# Editing a nanobody against a bacterial acyltransferase

An arginine stood on a helix at this site, with a leucine beside it and a positively charged neighbour about a turn away on either side. It belonged to a bacterial acyl-(acyl-carrier-protein)--UDP-N-acetylglucosamine O-acyltransferase, and the binder was a nanobody. None of these binders was made or tested; every structure and binding effect was computed.

Target: MAYAHIAHDCVVGSNVIMANCATLAGHVEVDNYVIFGGLCAVHQFCRIGKYAFISGLTGIPKDVPPYIIAAGPRAKPYGLNVVGLERHNFSKEEILILKKAYRLLFRSSLPLNTSLKIIQEELEGKHIEELVDFITNSKRGICR

Starting nanobody: EVQLVESGGGLVQAGGSLRLSCVASGITLKDDINAWYRQPPGNERDWVATIYSKGTLYADSVKGRFTVSRDNAKNTLYLQMNSLEPEDTATYYCWDNDDEIWGQGTLVTVSS

Co-folded model of the target and the binder:
């Protein structure tokens, strides 16, 4: 896209879309199937998880977990990226399980470690494992 | 209609006990992740306790004093509150994660 910018030492996965004027600072990692709306800005050293959707005019100061919609000038989660997941043939069951995890992480006001414990013990699937691994390995913390 | 209805709140002396109930209708609590939260006057809602398939979890402030349980035959979530302290004064809410449903709340007042 016009005026999209990728600074030094970024790692960008497959099938990433960067709309108009989307900007990555240095050392940003973007996983597969991430979509950036126009005029987004990503702080250095942040990671963006697979299938995340970054709304237009979003500022990203911390890691964005996979599968979610992030929005706002200091990005917050705005739901699961259901449309993107459906387009990539995630089953209704897989999406339902991810919605349960999303609620525990972002709608419950639980401590993060408590949410992760419940998710790991109650919910199953490769996408749950991916979500938990991403969050557990986040050095900057996640957008919450 | 789907709803959670809390009851059992009231005024109690410090050191006393209360049992809160949360009756579900329109959904089944069995196998769901359920929790109790509380909102002290003028403050944000705080997590209290959660019940799920592997057991129960508690906020540090209530461990050893509060017990969450569920009666599947009555479709009811319980919170047994013992050794109550004035800082336990709050409106208590039940929550179901699977349907993302909150109850209306029941007020607990602990006098010193």
């Amino acid at each position: 896209m016009a005026y999209a910018h990728i600074a030094h030492d970024c790692v960008v996965g497959s099938n990433v879309i960067m709309a108009n004027c989307a900007t990555l600072a240095g050392h940003v990692e973007v996983d597969n199937y991430v979509i950036f709306g126009g005029l987004c800005a990503v702080h250095q050293f942040c990671r963006i998880g697979k299938y995340a959707f970054i709304s237009g005019l979003t500022g990203i100061p911390k890691d964005v977990p996979p599968y979610i919609i992030a929005a706002g000038p200091r990005a917050k989660p705005y739901g699961l990226n259901v449309v993107g997941l459906e387009r990539h043939n995630f089953s209704k069951e897989e999406i339902l399980i991810l919605k349960k995890a999303y609620r525990l992480l972002f709608r419950s006001s639980l401590p993060l470690n408590t949410s992760l414990k419940i998710i790991q013990e109650e919910l199953e699937g490769k996408h749950i494992e991916e979500l938990v691994d991403f969050i557990t390995n986040s050095k900057r913390g996640i957008c919450r | 209609e789907v709803q959670l209805v809390e009851s059992g709140g009231g005024l109690v002396q410090a050191g006393g006990s209360l049992r809160l109930s949360c009756v579900a209708s329109g959904i089944t609590l069995k196998d769901d992740i359920n929790a109790w939260y509380r909102q002290p006057p003028g403050n944000e809602r705080d997590w209290v306790a959660t019940i799920y398939s592997k057991g129960t979890l508690y906020a540090d402030s209530v461990k050893g004093r509060f017990t969450v349980s569920r009666d599947n035959a009555k479709n009811t979530l319980y919170l047994q509150m013992n050794s109550l302290e004035p800082e336990d004064t709050a409106t208590y809410y039940c929550w179901d994660n699977d349907d993302e449903i909150w109850g209306q709340g029941t007020l607990v007042t602990v006098s010193s």

Numbering ran sequentially along each chain, not by an antibody scheme. The nanobody's CDR3 faced that arginine, target R103, and its neighbours K100, L104 and R107. Its framework met the target's S108–P111 loop, and CDR2 lay along the following helix, from T114 to E122. Each step edited the best design so far, called the reference, which was initially the starting nanobody.

Step 1. The binder edits K54→V and D98→V greatly reduced predicted binding. In CDR2, K54 had rested against target E121, while D98 in CDR3 had formed a salt bridge with target K100. Valine could preserve neither charge, but without a reliable pose the cause remained uncertain.

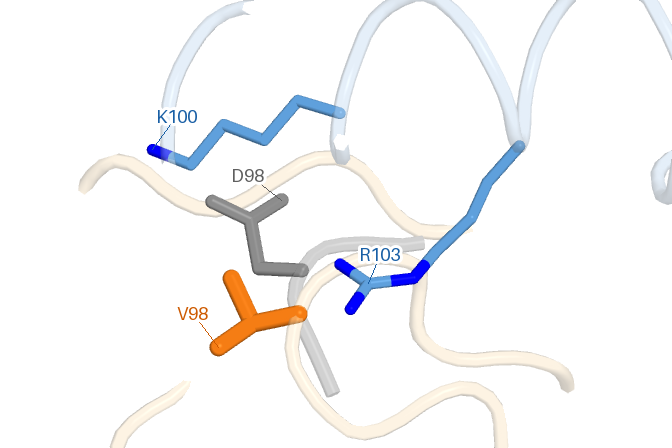
Binder D98→V near target K100 and R103, with the old side chain gray, the new one orange and target residues blue. Only one of the repeated predictions is pictured each time, with dashes for its possible hydrogen bonds; a bond that most other predictions lack is treated as absent in the text.

Step 2. With I33→V and K54→R, predicted binding was essentially unchanged, and the reference stayed. The shorter valine in CDR1 lost target L104 but still met I118 and E122. Arginine kept both lysine's charge and its contact with target E121.

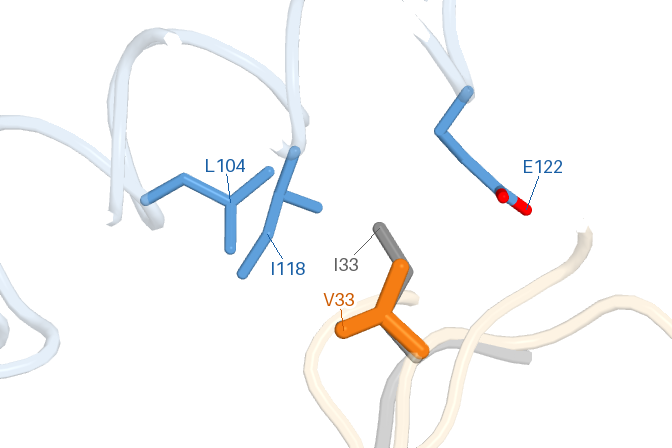
Binder I33→V beside target L104, I118 and E122.

Step 3. Y52→D with K54→S came out far behind in the prediction. Binder Y52 had lain against target I118 and E121, hydrogen bonding to the latter. Removing a ring and a positive charge while adding an acid near target glutamates was plausibly unfavorable, although no dependable pose emerged to explain the loss.

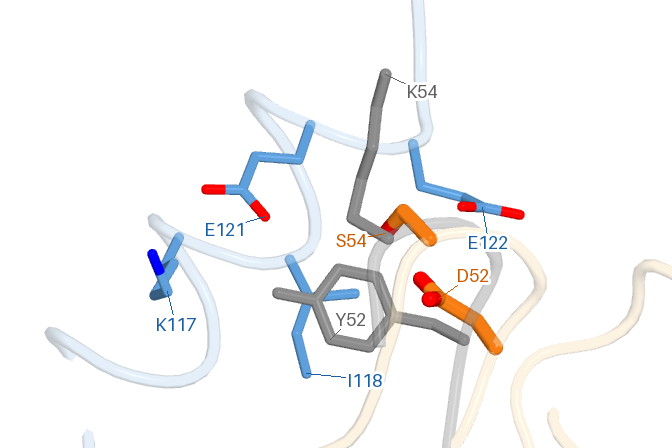
Y52→D and K54→S, laid onto the earlier pose, near target K117, I118, E121 and E122.

Step 4. I33→V together with L57→S left predicted binding about level, and neither was kept. Valine retained only target I118. In CDR2, serine gave up leucine's contacts with target K117 and I118 and merely grazed T114, suggesting that this hydrophobic packing was dispensable.

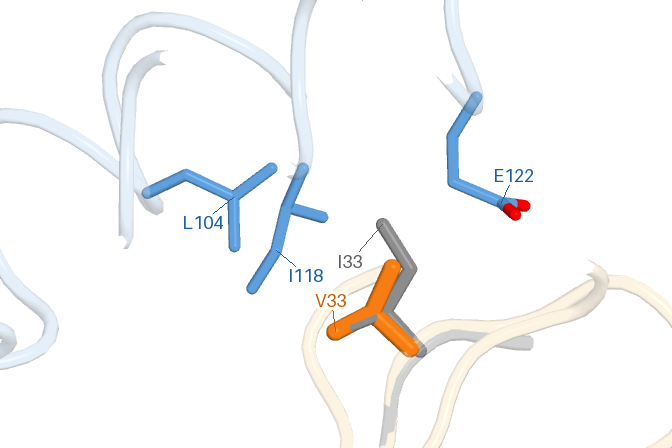
Binder I33→V with target L104, I118 and E122.

Step 5. S53→K and K54→R were predicted to make little difference, so the reference stood. Binder position 53 lost its side-chain hydrogen bond to target E122 but kept the backbone one. R54 stayed against target E121 and bonded to E122 through its backbone. The added positive charge found no salt bridge.

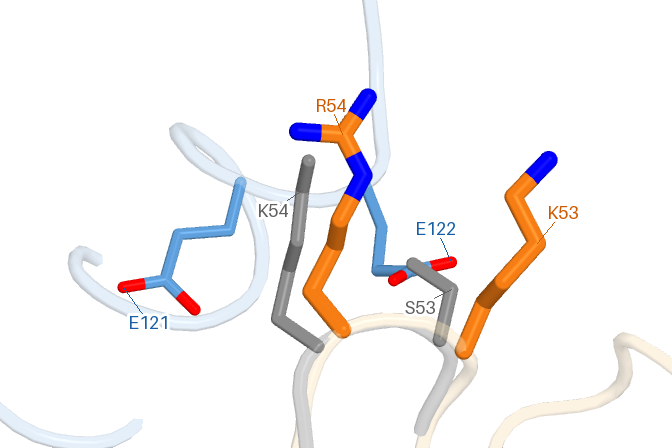
Binder S53→K and K54→R opposite target E121 and E122.

Step 6. The single CDR3 edit E100→Q was predicted to impair binding. Glutamine still touched target R103, but the salt bridges to R103 and R107 vanished, and binder N97 and D98 lost contacts with target K100. Since the shape had hardly changed, negative charge near this basic patch probably mattered.

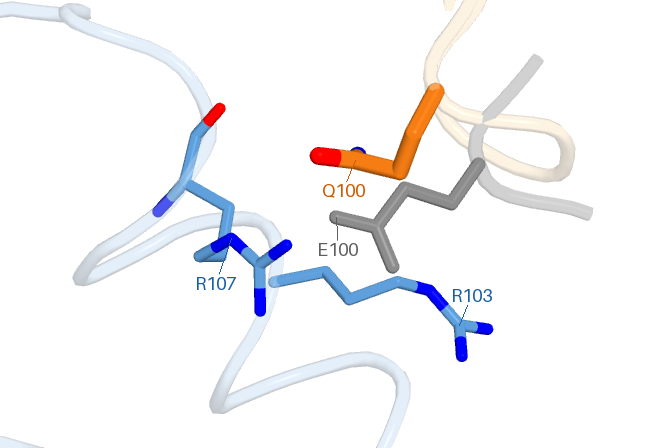
Binder E100→Q facing target R103 and R107.

Step 7. W95→Y and N97→L, both in CDR3, improved predicted binding and became the reference. Tyrosine gave up tryptophan's contact with target S108 and only brushed R107. Leucine traded a hydrogen bond to the target K100 backbone for packing against K100 and R103, while keeping L104. The hydrocarbon stems of lysine and arginine can accommodate a leucine, but the gain belonged to the pair of edits.

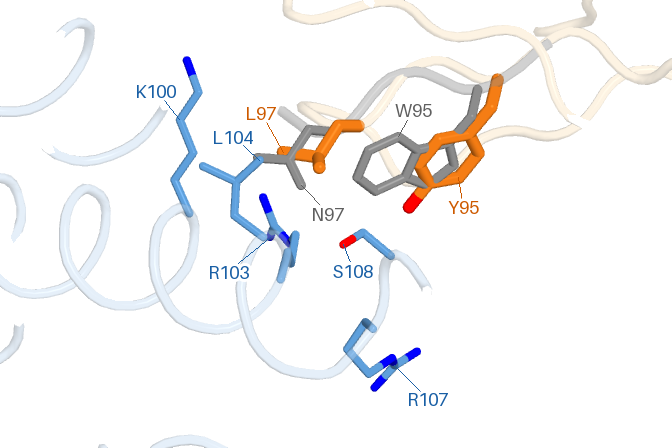
Binder W95→Y and N97→L among target K100, R103, L104, R107 and S108.

Step 8. I33→M with L97→I was far inferior by the score. Binder I33 had been touching target K100, L104 and E122, and L97 had spanned K100, R103 and L104. Each replacement held only L104. Both remained hydrophobic, so shape was the likelier problem.

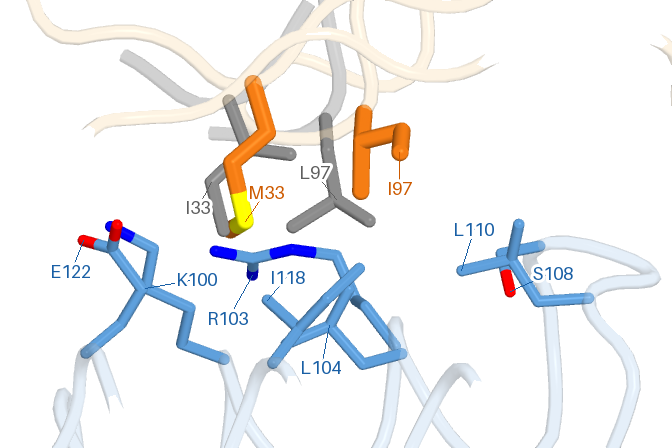
Binder I33→M and L97→I around target K100, R103, L104 and E122.

Step 9. Under S53→K and E100→D, predicted binding scarcely moved, and the reference remained. Lysine lost the hydrogen bonds to target E122, though the binder's K54 backbone picked one up. Aspartate touched target R103 without either salt bridge. Set beside step 6, this hinted that keeping the charge counted for more than any particular pairing.

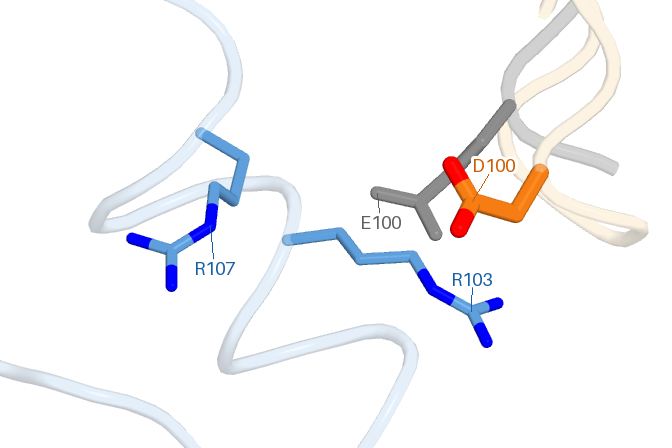
Binder E100→D near target R103 and R107.

Step 10. D31→G in CDR1 left predicted binding much the same and was not adopted. Aspartate had only skimmed target K100 and E122, and glycine still skimmed E122, as befitted a peripheral position.

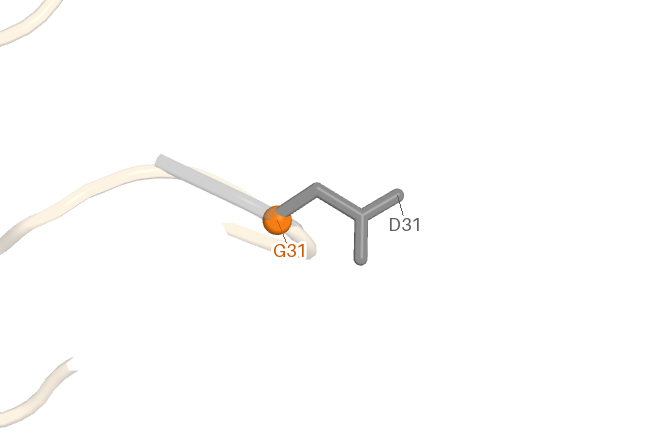
Binder D31→G, with no target residue close enough to draw.

Step 11. The variant with Y52→V and S53→Y was expected to be a much weaker binder. Valine met target E122 but lost tyrosine's hold on I118 and E121. The new tyrosine kept only the backbone hydrogen bond to target E122, so a ring placed one position along apparently could not substitute.

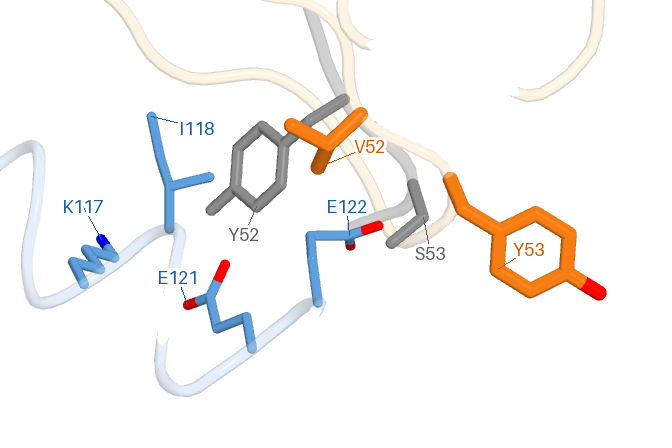
Binder Y52→V and S53→Y along target K117, I118, E121 and E122.

Step 12. D31→Q and I33→Q sharply reduced predicted binding. Binder Q31 made no lasting contact, while Q33 gained a hydrogen bond to target E122 but lost K100. Binder L97's packing on that lysine and D98's salt bridge to it also disappeared, perhaps outweighing the new bond.

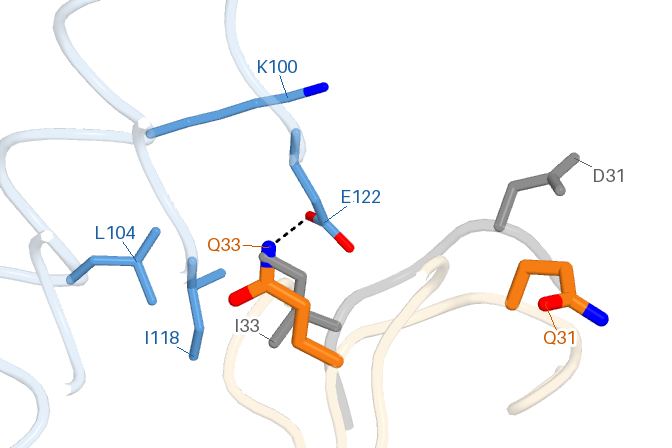
Binder D31→Q and I33→Q near target K100, L104, I118 and E122.

Step 13. L57→D with E100→D came out ahead in the prediction and became the reference. Binder D57 exchanged leucine's packing on target K117 and I118 for a salt bridge to K117 and contact with T114. D100 bridged to target R103 but no longer R107. Because E100→D had brought no gain in step 9, the acid facing K117 was the likelier contributor, though it was never tried alone.

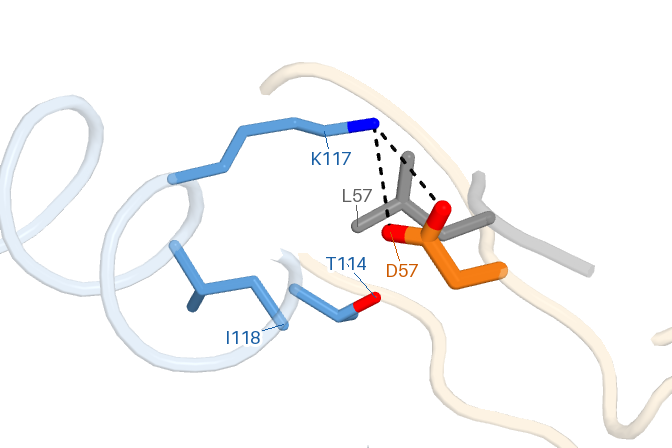
Binder L57→D beside target T114, K117 and I118.

Step 14. L97→V and D98→W were predicted to impair binding severely. Valine made only glancing contacts where leucine had spanned target K100, R103 and L104. Tryptophan spread over those residues instead, without the salt bridge to K100. Bulk seemed a poor replacement for leucine's fit and aspartate's charge.

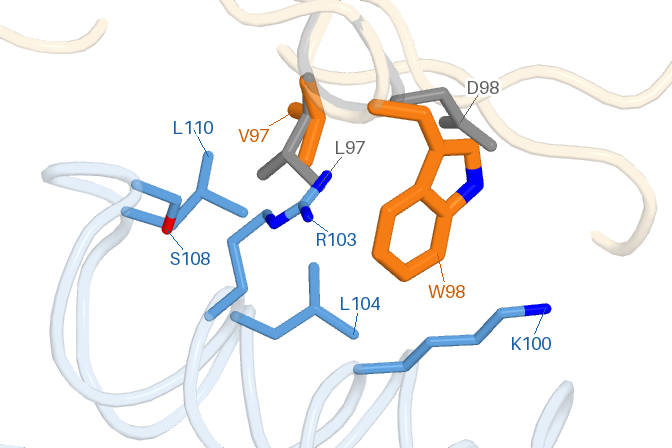
L97→V and D98→W near target K100, R103 and L104, with the old binder laid onto the new pose.

Step 15. Y52→F with D98→F fell far behind in the prediction. Binder F52 packed broadly along the helix but lacked the hydroxyl with which tyrosine had by then bonded to target K117. F98 touched target K100 without a salt bridge, and binder D57 lost its bridge to K117. Either edit could have been responsible for the drop.

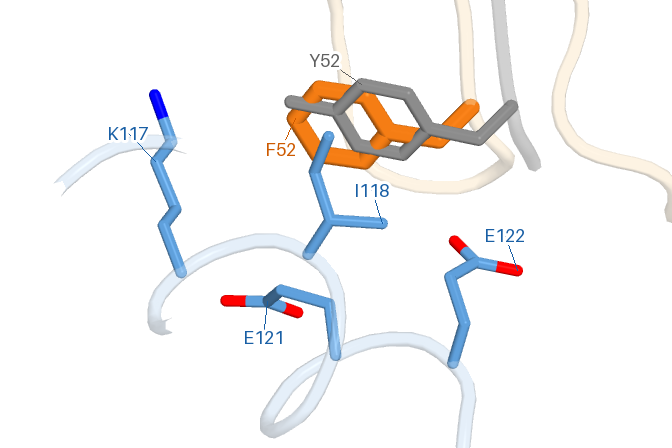
Binder Y52→F against target K117, I118, E121 and E122.

Step 16. The reversal Y95→W left predicted binding practically unchanged, and tyrosine stayed. Tryptophan lay against target R103 and S108, whereas tyrosine had just grazed R103. Either ring appeared acceptable.

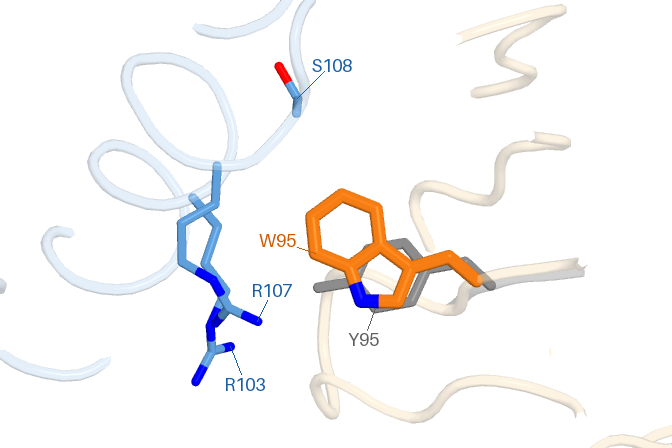
Binder Y95→W near target R103, R107 and S108.

Step 17. T50→F in CDR2 was superior by the score and became the reference. Threonine had by now hardly reached target L110 and I118; phenylalanine packed against both, probably filling a hydrophobic gap. Framework residues D46 and W47 also gained contact with target S109.

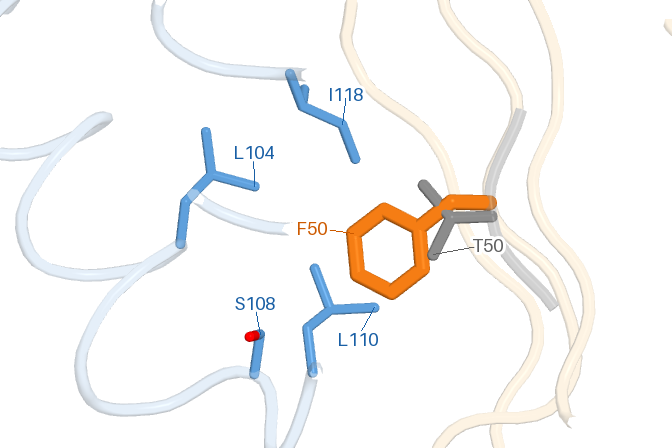
Binder T50→F among target L104, S108, L110 and I118.

Step 18. The reversal L97→N made no clear difference to predicted binding, and leucine stayed. Asparagine kept target L104 and swapped packing on K100 and R103 for a hydrogen bond to the K100 backbone. With both edits of step 7 separately reversible in later backgrounds, that gain could not be pinned on either.

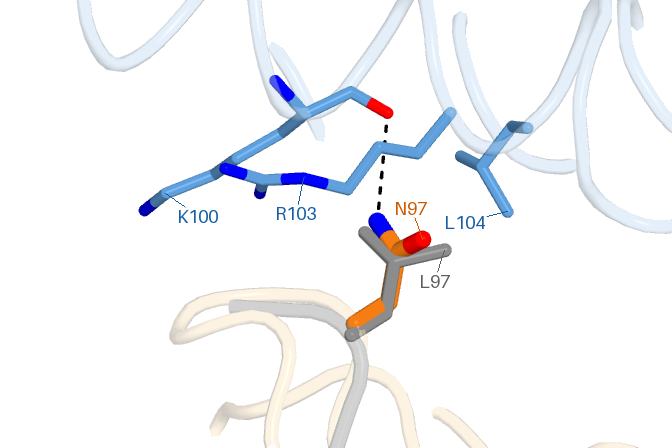
Binder L97→N beside target K100, R103 and L104.

The best design came from step 17. It carried T50→F, L57→D, W95→Y, N97→L and E100→D, had a confidently modelled interface, and was expected to be a much stronger binder than the start.

Final nanobody: EVQLVESGGGLVQAGGSLRLSCVASGITLKDDINAWYRQPPGNERDWVAFIYSKGTDYADSVKGRFTVSRDNAKNTLYLQMNSLEPEDTATYYCYDLDDDIWGQGTLVTVSS

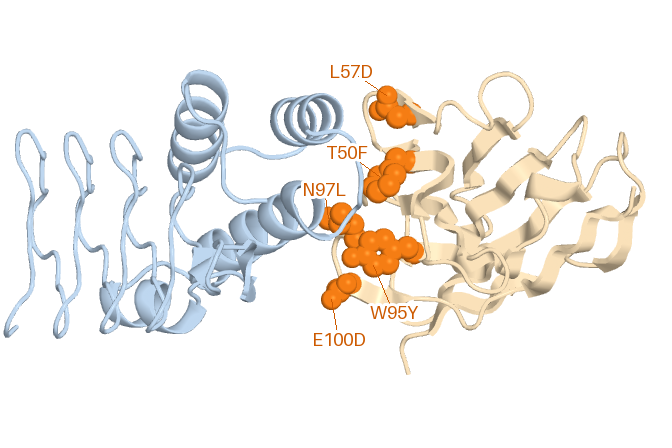
The final complex, with the target pale blue, the binder pale orange and side chains differing from the start as orange spheres.

Overall, the predictions favored acids facing the target's basic residues: binder D57 at K117, D98 at K100, and aspartate or glutamate at binder position 100 near R103. Between the charged regions, they favored a phenylalanine at binder position 50 against target L110 and I118, and leucine or asparagine at 97 against L104. Binder Y52 and I33 remained against the helices, the backbone of S53 and K54 bonded to target E122, and framework Y37, D46 and W47 held the target's loop.

The predictions argued against neutralizing binder position 100. They also disfavored hydrophobic replacements for D98, replacing Y52, β-branched residues at 97, and methionine or glutamine at 33, although each of those came with a second edit and so remained a suspect rather than a proven cause.